# Substitutions in an antibody Fv against a Paenibacillus serine kinase

The target is a serine kinase from Paenibacillus, possibly just one domain of it.

Target sequence: MVNHKVTVLNQMGLHTRPVKEIVKTAGGFRSEILIKRETKTANAKSFVSTIALGAARGTELLLTAEGEDEEQALREIVELFENKFGED

Starting Fv, with each chain numbered sequentially: VH: EVQLQQSGAELVRPGASVKLSCKASGYTVTYIEMHWVKQTPVHGLEWIGAINPLYGLTVYNQKFKGKATLTADISSTTAYMELRSLTSEDSAVYFCISFNVVTAIDYWGQGTTLTVSS VL: DIVMTQSPSSLAVSAGEKVTLSCKSSQSLLIEETKRNQLAWYQQKPGLSPTLLIYWGSNRFSGVPDRFTGSGSGTDFTLTITSVQAEDLAVYYCKQHEGFWTFGGGTKLEIK

Predicted structure:
């Protein structure tokens, strides 16, 4: 299992479009990918679970990946956050 | 195989509240979302919302915010939906659905008929 | 919201005939990385709850007869029943889980 902290950097936060990007990217990996906000945990492969986090700009999240492709999965999800989901 | 047993038919008056239950058996909770759907002849199948029973996260269709409240009890493997301020428009069949986010396989409960009548 | 449009709204066929049901989405449901579509088909027999027929656009659920085939990708999906049986009398729905769930309006299949 690998993990990495990210911060929501885009102004609109995790609204519909960024969440769809996360879900589509996570769906390409065999690893379990979780997004943790404080006590709340979402499965990154589920749109409804991930959108439910309500993560606004400035929210800190813990990403975890566990599985055979965990390193690449984590790296690609972290890159989405760092690139602000192509927004701003 | 997942089995979902929903609570029995309800006949209630306008303005009241009702709490519907959905007891699950035969599944691993790790990847499961519990979804709720309303069926009427006029609107067909309408998604109400979902709850992650393991982590408690809820999300609602905007149309049902303020109307429906989803809860779950992991120890009894039971999901609940409370509907408040009932009107005749809330008369419908309500289904609970266990959805596996990894496999996309789902199972539907048998449905609960709610009749709101003065 | 992603709009799901089914056609026809109803049809009646003789047993043994082939039927093709259409489901179109207002947005692509395809995950390019896996080639999976976030689309399911359901059968609802009279008086019963919907049951899963097809998931990921083309994967037949366990126990579903081979005469049911899901096909299509992206925005255009088809459910084909190659030799309709009397027990196939039902309403058929499609649903997407790309976003907040939305269902098609259904196709009612009757057997002459």
């Amino acid at each position: 299992m690998v993990n990495h902290k990210v911060t929501v950097l885009n102004q609109m936060g995790l609204h519909t479009r960024p969440v769809k990007e996360i879900v589509k990217t996570a769906g390409g990996f065999r690893s379990e990918i979780l997004i943790k906000r404080e006590t709340k945990t979402a499965n990154a492969k589920s749109f409804v679970s991930t959108i439910a986090l309500g993560a606004a700009r400035g929210t800190e999240l813990l990403l975890t990946a566990e599985g055979e492709d965990e390193e690449q999965a984590l790296r690609e999800i972290v890159e989405l956050f760092e690139n602000k989901f192509g927004e701003d | 195989e997942v089995q979902l047993q929903q609570s029995g038919a309800e006949l209630v008056r306008p303005g009241a509240s009702v709490k519907l239950s959905c007891k699950a058996s035969g599944y691993t909770v790790t990847y499961i979302e519990m979804h709720w759907v309303k069926q009427t002849p006029v609107h067909g199948l309408e998604w109400i919302g979902a709850i992650n029973p393991l982590y408690g996260l809820t999300v609602y269709n905007q149309k049902f915010k303020g109307k429906a409240t989803l809860t779950a009890d992991i120890s009894s493997t039971t999901a609940y939906m409370e509907l408040r301020s009932l009107t005749s428009e809330d008369s419908a069949v309500y289904f609970c659905i266990s959805f596996n986010v990894v496999t996309a396989i789902d199972y539907w409960g048998q449905g609960t008929t709610l009749t709101v009548s003065s | 919201d992603i709009v799901m449009t089914q056609s026809p709204s109803s049809l009646a066929v003789s047993a043994g005939e082939k039927v093709t049901l259409s489901c179109k989405s207002s947005q692509s449901l395809l995950i390019e990385e896996t080639k999976r579509n976030q689309l399911a088909w359901y059968q609802q027999k009279p008086g019963l709850s919907p049951t899963l027929l097809i998931y990921w656009g083309s994967n037949r659920f366990s126990g579903v007869p081979d005469r049911f085939t899901g096909s299509g990708s992206g925005t255009d999906f088809t459910l084909t029943i190659t030799s309709v049986q009397a027990e196939d009398l039902a309403v058929y729905y499609c649903k997407q889980h790309e976003g907040f769930w939305t269902f098609g309006g259904g196709t009612k299949l009757e057997i002459k």

Every structure here is computed, and every binding outcome is a prediction rather than a measurement.

## Round 1: VL 34 and 98

VL threonine 34 to serine, with VL glutamate 98 to leucine, is predicted to bind far worse than the incumbent, which is the starting design.

VL Glu98 lies against target Lys20 and forms a salt bridge with Lys24. Leucine cannot pair with either charge and finds no stable contact. VL Ser34 loses threonine's faint touch on target Gly27 and Gly28, the pose shifts, and VL Phe100 leaves target Phe47. The lost charge is the likelier culprit, though this pair cannot establish that.

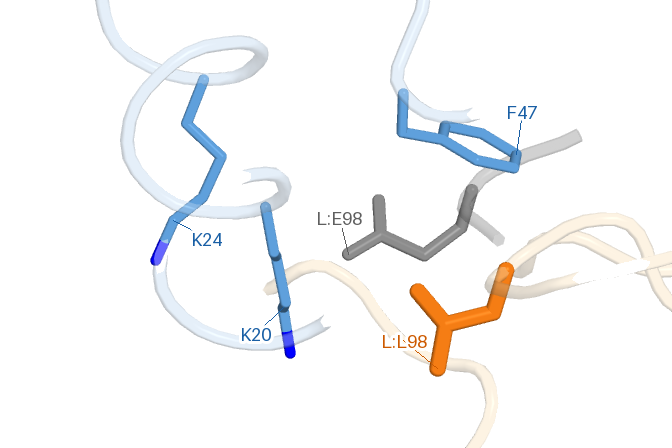
VL glutamate 98 to leucine near target Lys20, Lys24 and Phe47, with the old side chain gray, the new one orange and target residues blue. In every panel, a dashed line is a polar contact in that particular model; some don't hold up in repeat predictions, and the text doesn't count them.

## Round 2: VL 27

With VL glutamine 27 to alanine, the binder plausibly binds about the same in the model.

Alanine gives up this CDR-L1 residue's hydrogen bond to target Lys20, which apparently contributes little. The incumbent stays.

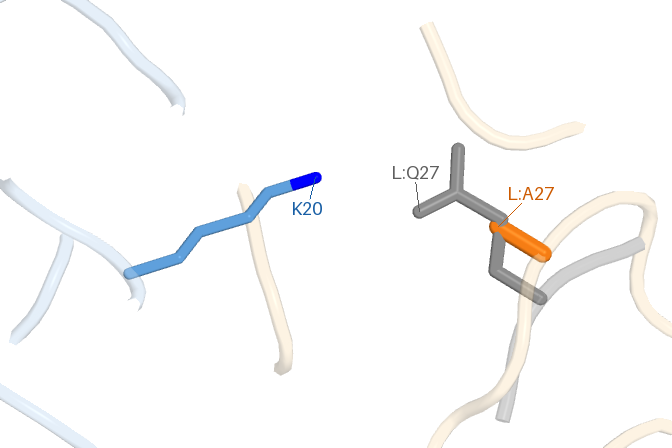
VL glutamine 27 to alanine, beside target Lys20.

## Round 3: VH 31 and 106

For VH tyrosine 31 to histidine plus VH aspartate 106 to serine, predicted binding is up. Both carry forward.

Like tyrosine, VH His31 rests against target Glu32, but its imidazole also hydrogen-bonds to target Asn43. Neither residue at VH 106 holds a contact. Elsewhere, VH Tyr55 and Val59 reach target Leu34 and Ala52 respectively, while VL Glu98 trades its Lys24 salt bridge for one with Lys20. The new hydrogen bond may help, but an indirect effect of VH Ser106 remains possible.

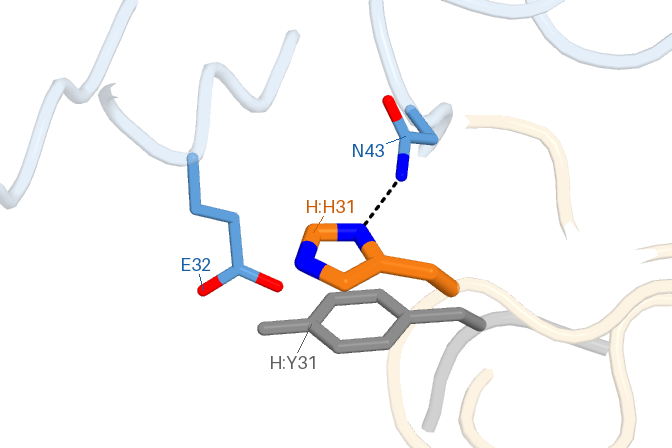
VH tyrosine 31 to histidine, with target Glu32 and Asn43.

## Round 4: VL 98 and 100

With VL glutamate 98 to alanine and VL phenylalanine 100 to glutamine, the binder is expected to fall far short of the incumbent.

No reliable pose emerges. These CDR-L3 substitutions remove both the salt bridge to target Lys20 and the aromatic ring against target Phe47 and Ile51. A polar amide is probably a poor partner for that hydrophobic patch, but either loss could be responsible.

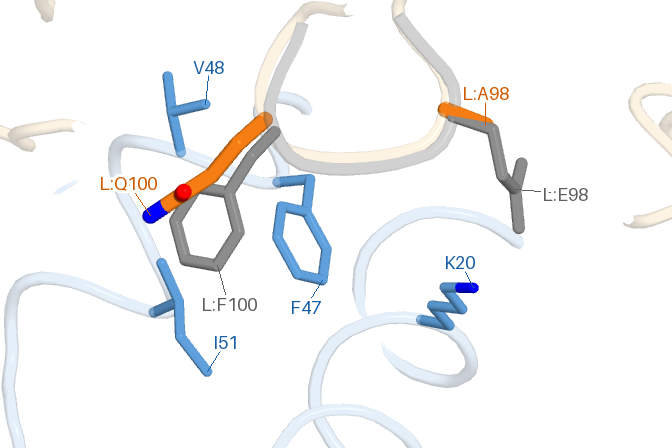
VL glutamate 98 to alanine and phenylalanine 100 to glutamine, laid onto the earlier pose beside target Lys20, Phe47, Val48 and Ile51.

## Round 5: VH 101 and VL 100

According to the prediction, VH valine 101 to leucine with VL phenylalanine 100 to isoleucine binds far worse.

The model cannot place this variant with confidence. Both substitutions stay hydrophobic, so shape may be the issue: leucine could crowd target Ser46, where VH Val101 sits, and isoleucine may not cover target Phe47 and Ile51 as a flat ring does.

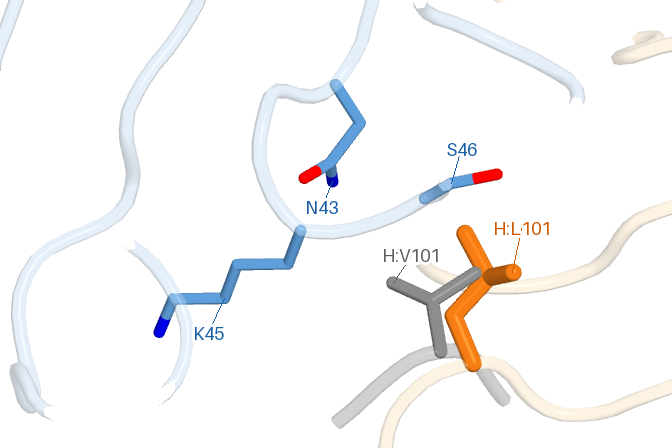
VH valine 101 to leucine, near target Asn43, Lys45 and Ser46.

## Round 6: VL 27 and 33

VL glutamine 27 to lysine, with VL glutamate 33 to isoleucine, leaves modelled binding worse.

VL Lys27 replaces a hydrogen bond to target Lys20 with a nearby like charge. VL Glu33 lies against target Lys24, whereas isoleucine only brushes Lys24, Thr25 and Gly28. Since alanine is tolerated at VL 27, repulsion or the lost acid explains this better than the missing hydrogen bond.

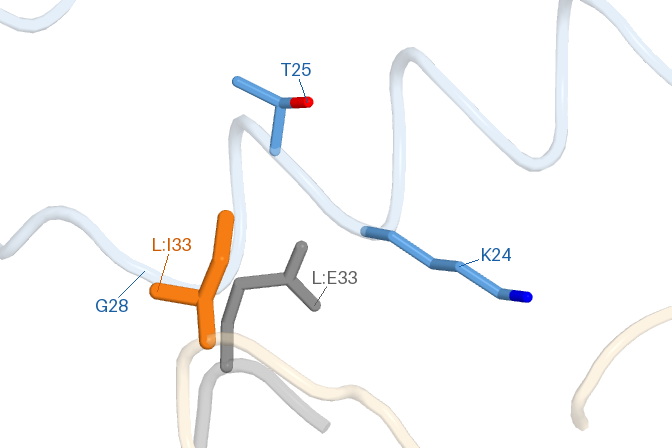
VL glutamate 33 to isoleucine, with target Lys24, Thr25 and Gly28.

## Round 7: VH 57 and VL 31

The computed call for VH leucine 57 to tyrosine plus VL isoleucine 31 to phenylalanine is a steep drop in binding.

VH Leu57 nestles among target Lys40, Ala42, Ser49 and Ala52. Tyrosine keeps only Ala52, suggesting that its long, rigid ring fits poorly. VL Phe31 turns a glancing contact with target Lys24 into packing against Val23 and Lys24, yet the pair still loses.

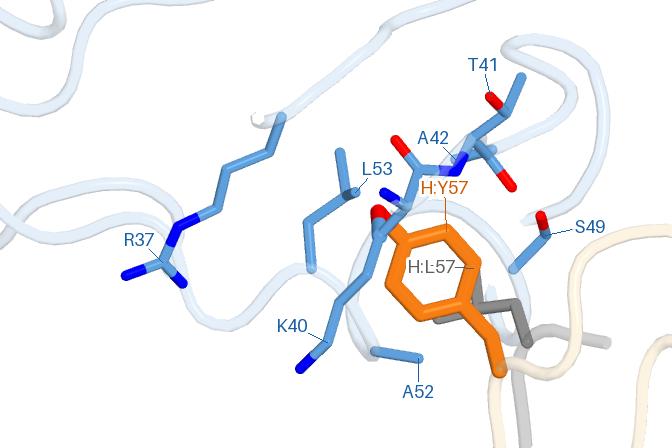
VH leucine 57 to tyrosine, among target Arg37, Lys40, Thr41, Ala42, Ser49, Ala52 and Leu53.

## Round 8: VL 98

With VL glutamate 98 to isoleucine, the binder is predicted to underperform the incumbent.

The salt bridge to target Lys20 disappears and the pose shifts, leaving VL Ile98 grazing target Thr41 and Ser49. VH Glu33 gains hydrogen bonds to the backbone of target Phe47 and Val48, but VH His31 loses its usual partners. This lone substitution suggests that the glutamate helps orient the Fv.

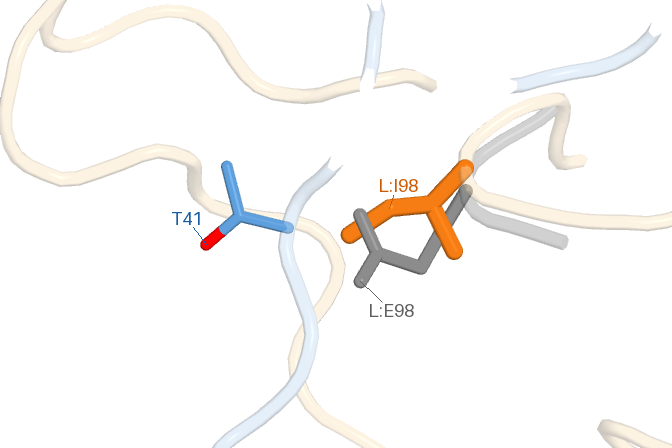
VL glutamate 98 to isoleucine near target Thr41, with the old binder laid onto the new pose.

## Round 9: VH 33 and 57

The prediction has VH glutamate 33 to serine with VH leucine 57 to isoleucine binding far worse.

There is no dependable pose to inspect. Serine may be too short to keep glutamate's hydrogen bond to target Ser46, and isoleucine branches closer to the backbone than leucine, which could spoil the fit around target Ala42 and Ala52.

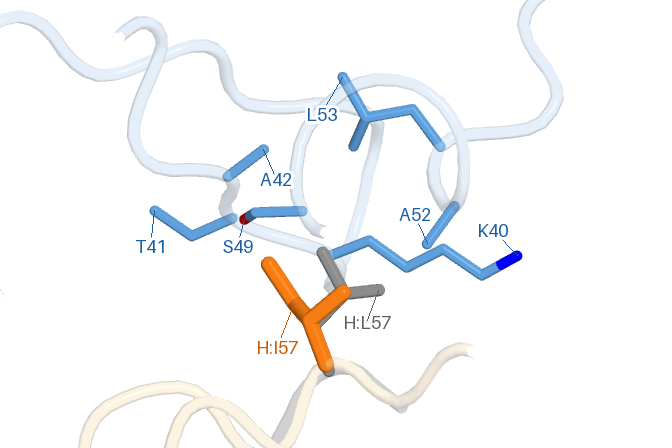
VH leucine 57 to isoleucine, laid onto the earlier pose among target Lys40, Thr41, Ala42, Ser49, Ala52 and Leu53.

## Round 10: VH 106 and VL 98

Reverting VH serine 106 to aspartate, alongside VL glutamate 98 to leucine, gives far weaker predicted binding.

VH 106 still holds no contact. The Fv adopts a different pose, in which VL Leu98 makes a backbone hydrogen bond to target Ser49 in place of the Lys20 salt bridge. That fits the orienting role inferred for the glutamate, though the reversion may contribute.

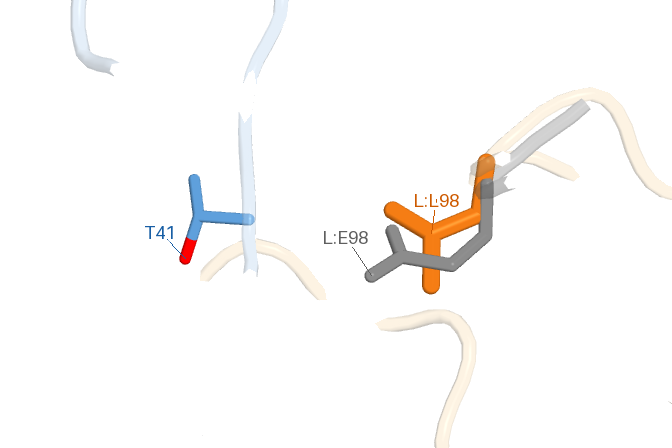
VL glutamate 98 to leucine near target Thr41, with the old binder overlaid on the new pose.

## Round 11: VH 33 and VL 100

For VH glutamate 33 to tyrosine plus VL phenylalanine 100 to tryptophan, computed binding is sharply down.

The model settles on no convincing arrangement. Tyrosine removes the carboxylate that bonds to target Ser46, and tryptophan may be too large for the spot against target Phe47 and Ile51. Their effects cannot be separated.

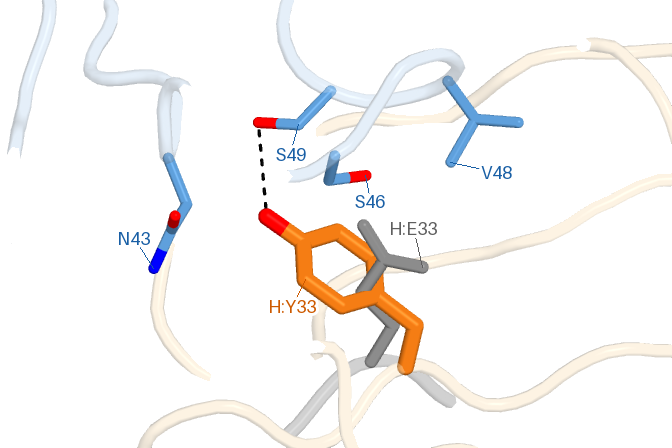
VH glutamate 33 to tyrosine, near target Asn43, Ser46, Val48 and Ser49.

## Round 12: VL 99 and 100

With VL glycine 99 to aspartate and VL phenylalanine 100 to isoleucine, the binder trails the incumbent by a wide predicted margin.

Glycine only skims target Phe47 and Val48, while aspartate contacts Phe47 and forms a salt bridge with Lys20. However, VL Ile100 loses target Ile51 and hardly reaches Phe47, and VH His31 loses its contacts. The extra salt bridge seems unable to offset the missing ring, although giving up glycine's flexibility could also hurt.

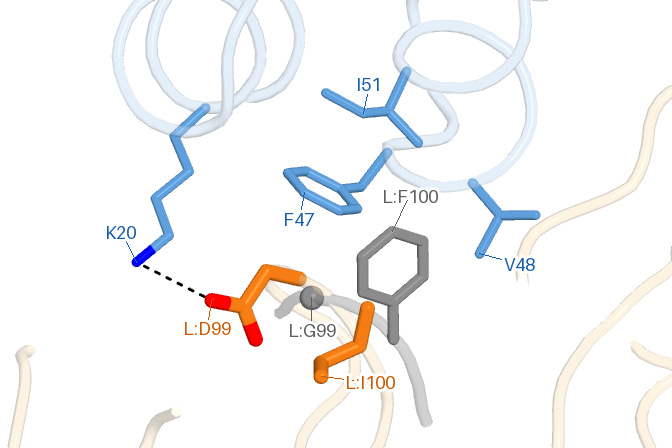
VL glycine 99 to aspartate and phenylalanine 100 to isoleucine, with target Lys20, Phe47, Val48 and Ile51.

## Round 13: VH 55 and 56

According to the prediction, VH tyrosine 55 to histidine with VH glycine 56 to aspartate binds better. Both join the incumbent.

VH His55 gives up tyrosine's contact with target Leu34 but stays against Thr41, adding a backbone-to-backbone hydrogen bond there. Where glycine holds no contact, VH Asp56 hydrogen-bonds to target Thr39 and, through backbone, to Lys40. CDR-H2 plausibly sits more snugly along this strand, even though VH His31 loses its contacts. Neither substitution can claim the gain alone.

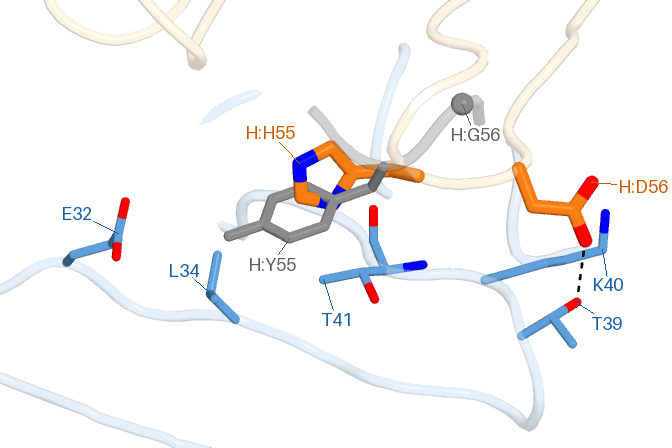
VH tyrosine 55 to histidine and glycine 56 to aspartate, with target Glu32, Leu34, Thr39, Lys40 and Thr41.

## Round 14: VH 52

With VH asparagine 52 to aspartate, modelled binding is better, and the substitution is kept.

Asparagine has no lasting partner, whereas the similarly sized aspartate touches target Ser49 and hydrogen-bonds to it. A carboxylate is a stronger acceptor than an amide, which may explain the gain. VH His31 also regains target Asn43, VH His55 loses its backbone bond, and target Val48 exchanges VH His35 and Trp47 for VH Ala50 and Val59.

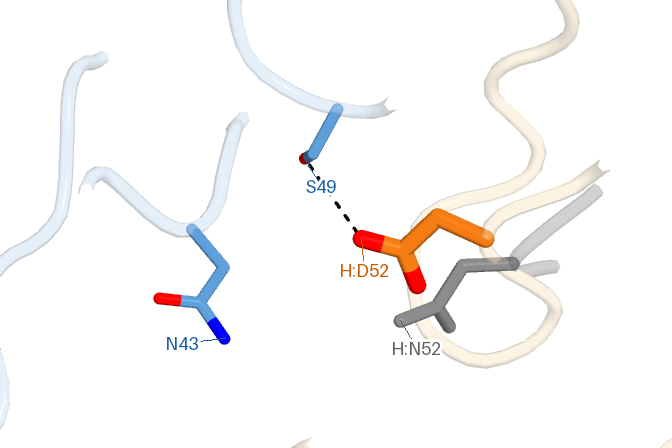
VH asparagine 52 to aspartate near target Asn43 and Ser49, with the old binder laid onto the new pose.

## Round 15: VL 33

The call for VL glutamate 33 to phenylalanine is a large predicted fall in binding.

Glutamate only grazes target Lys24, and the ring instead lies against target Gly28. VH Asp52 loses its packing with target Ser49, and VH Ala50 leaves Val48. The local contacts explain little, but as in round 6, an acid near the target's lysines may suit better than a hydrophobe.

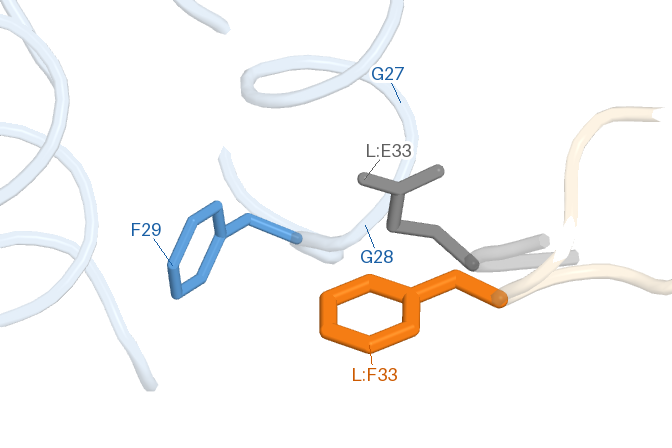
VL glutamate 33 to phenylalanine near target Gly27, Gly28 and Phe29, with the old binder overlaid on the new pose.

## Round 16: VH 51

With VH isoleucine 51 to tryptophan, the binder is expected to perform far below the incumbent.

Isoleucine has just a marginal contact with target Val48, and tryptophan has none that persists. VL Phe100 gains target Ile51, but VH Asp52 loses its packing with target Ser49 and VL Glu98 its Lys20 salt bridge. The bulky indole may distort CDR-H2 and unsettle the wider interface.

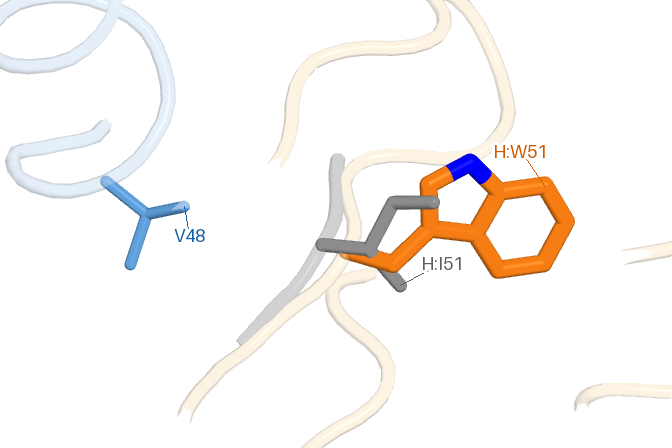
VH isoleucine 51 to tryptophan, beside target Val48.

## What the predictions favor

The best design comes from round 14. It has a confidently modelled interface and is predicted to bind far better than the start. It carries VH His31, Asp52, His55, Asp56 and Ser106, with VL unchanged.

Final sequence: VH: EVQLQQSGAELVRPGASVKLSCKASGYTVTHIEMHWVKQTPVHGLEWIGAIDPLHDLTVYNQKFKGKATLTADISSTTAYMELRSLTSEDSAVYFCISFNVVTAISYWGQGTTLTVSS VL: DIVMTQSPSSLAVSAGEKVTLSCKSSQSLLIEETKRNQLAWYQQKPGLSPTLLIYWGSNRFSGVPDRFTGSGSGTDFTLTITSVQAEDLAVYYCKQHEGFWTFGGGTKLEIK

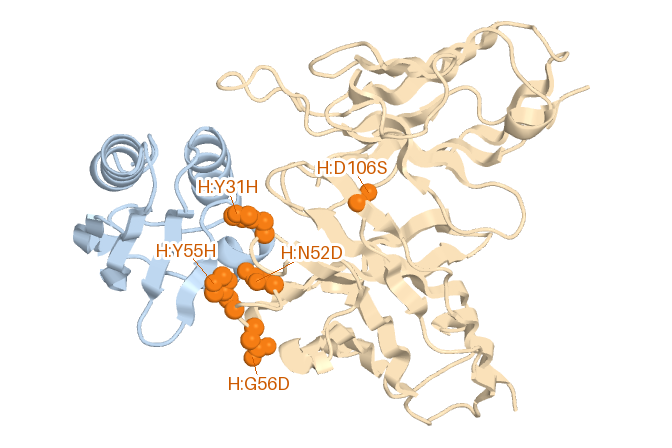
The final complex, with the target pale blue, the binder pale orange and side chains that differ from the start as orange spheres.

The predictions favor acids at two sites, each supported by a single substitution: VL Glu98, which finally bridges both target Lys20 and Lys24, and VH Asp52 at target Ser49. Further hydrogen bonds run from VH Glu33 to target Ser46 and from VH His31 to Asn43. VH His55 and Asp56 are favored as a pair near target Thr41, though Asp56's contacts do not persist in the final model.

The nonpolar contacts appear to need particular shapes: VL Phe100 against target Phe47, VH Leu57 among Lys40, Ala42, Ser49 and Ala52, and the compact VH Val101 at Lys45 and Ser46. These three are only ever replaced in paired substitutions, so that evidence is less direct. Small hydrophobes at VH 50 and 59 cover target Val48.

Going by the predictions, avoid hydrophobes at VL 33 and 98, a bulky ring at VH 51, and probably positive charge near target Lys20.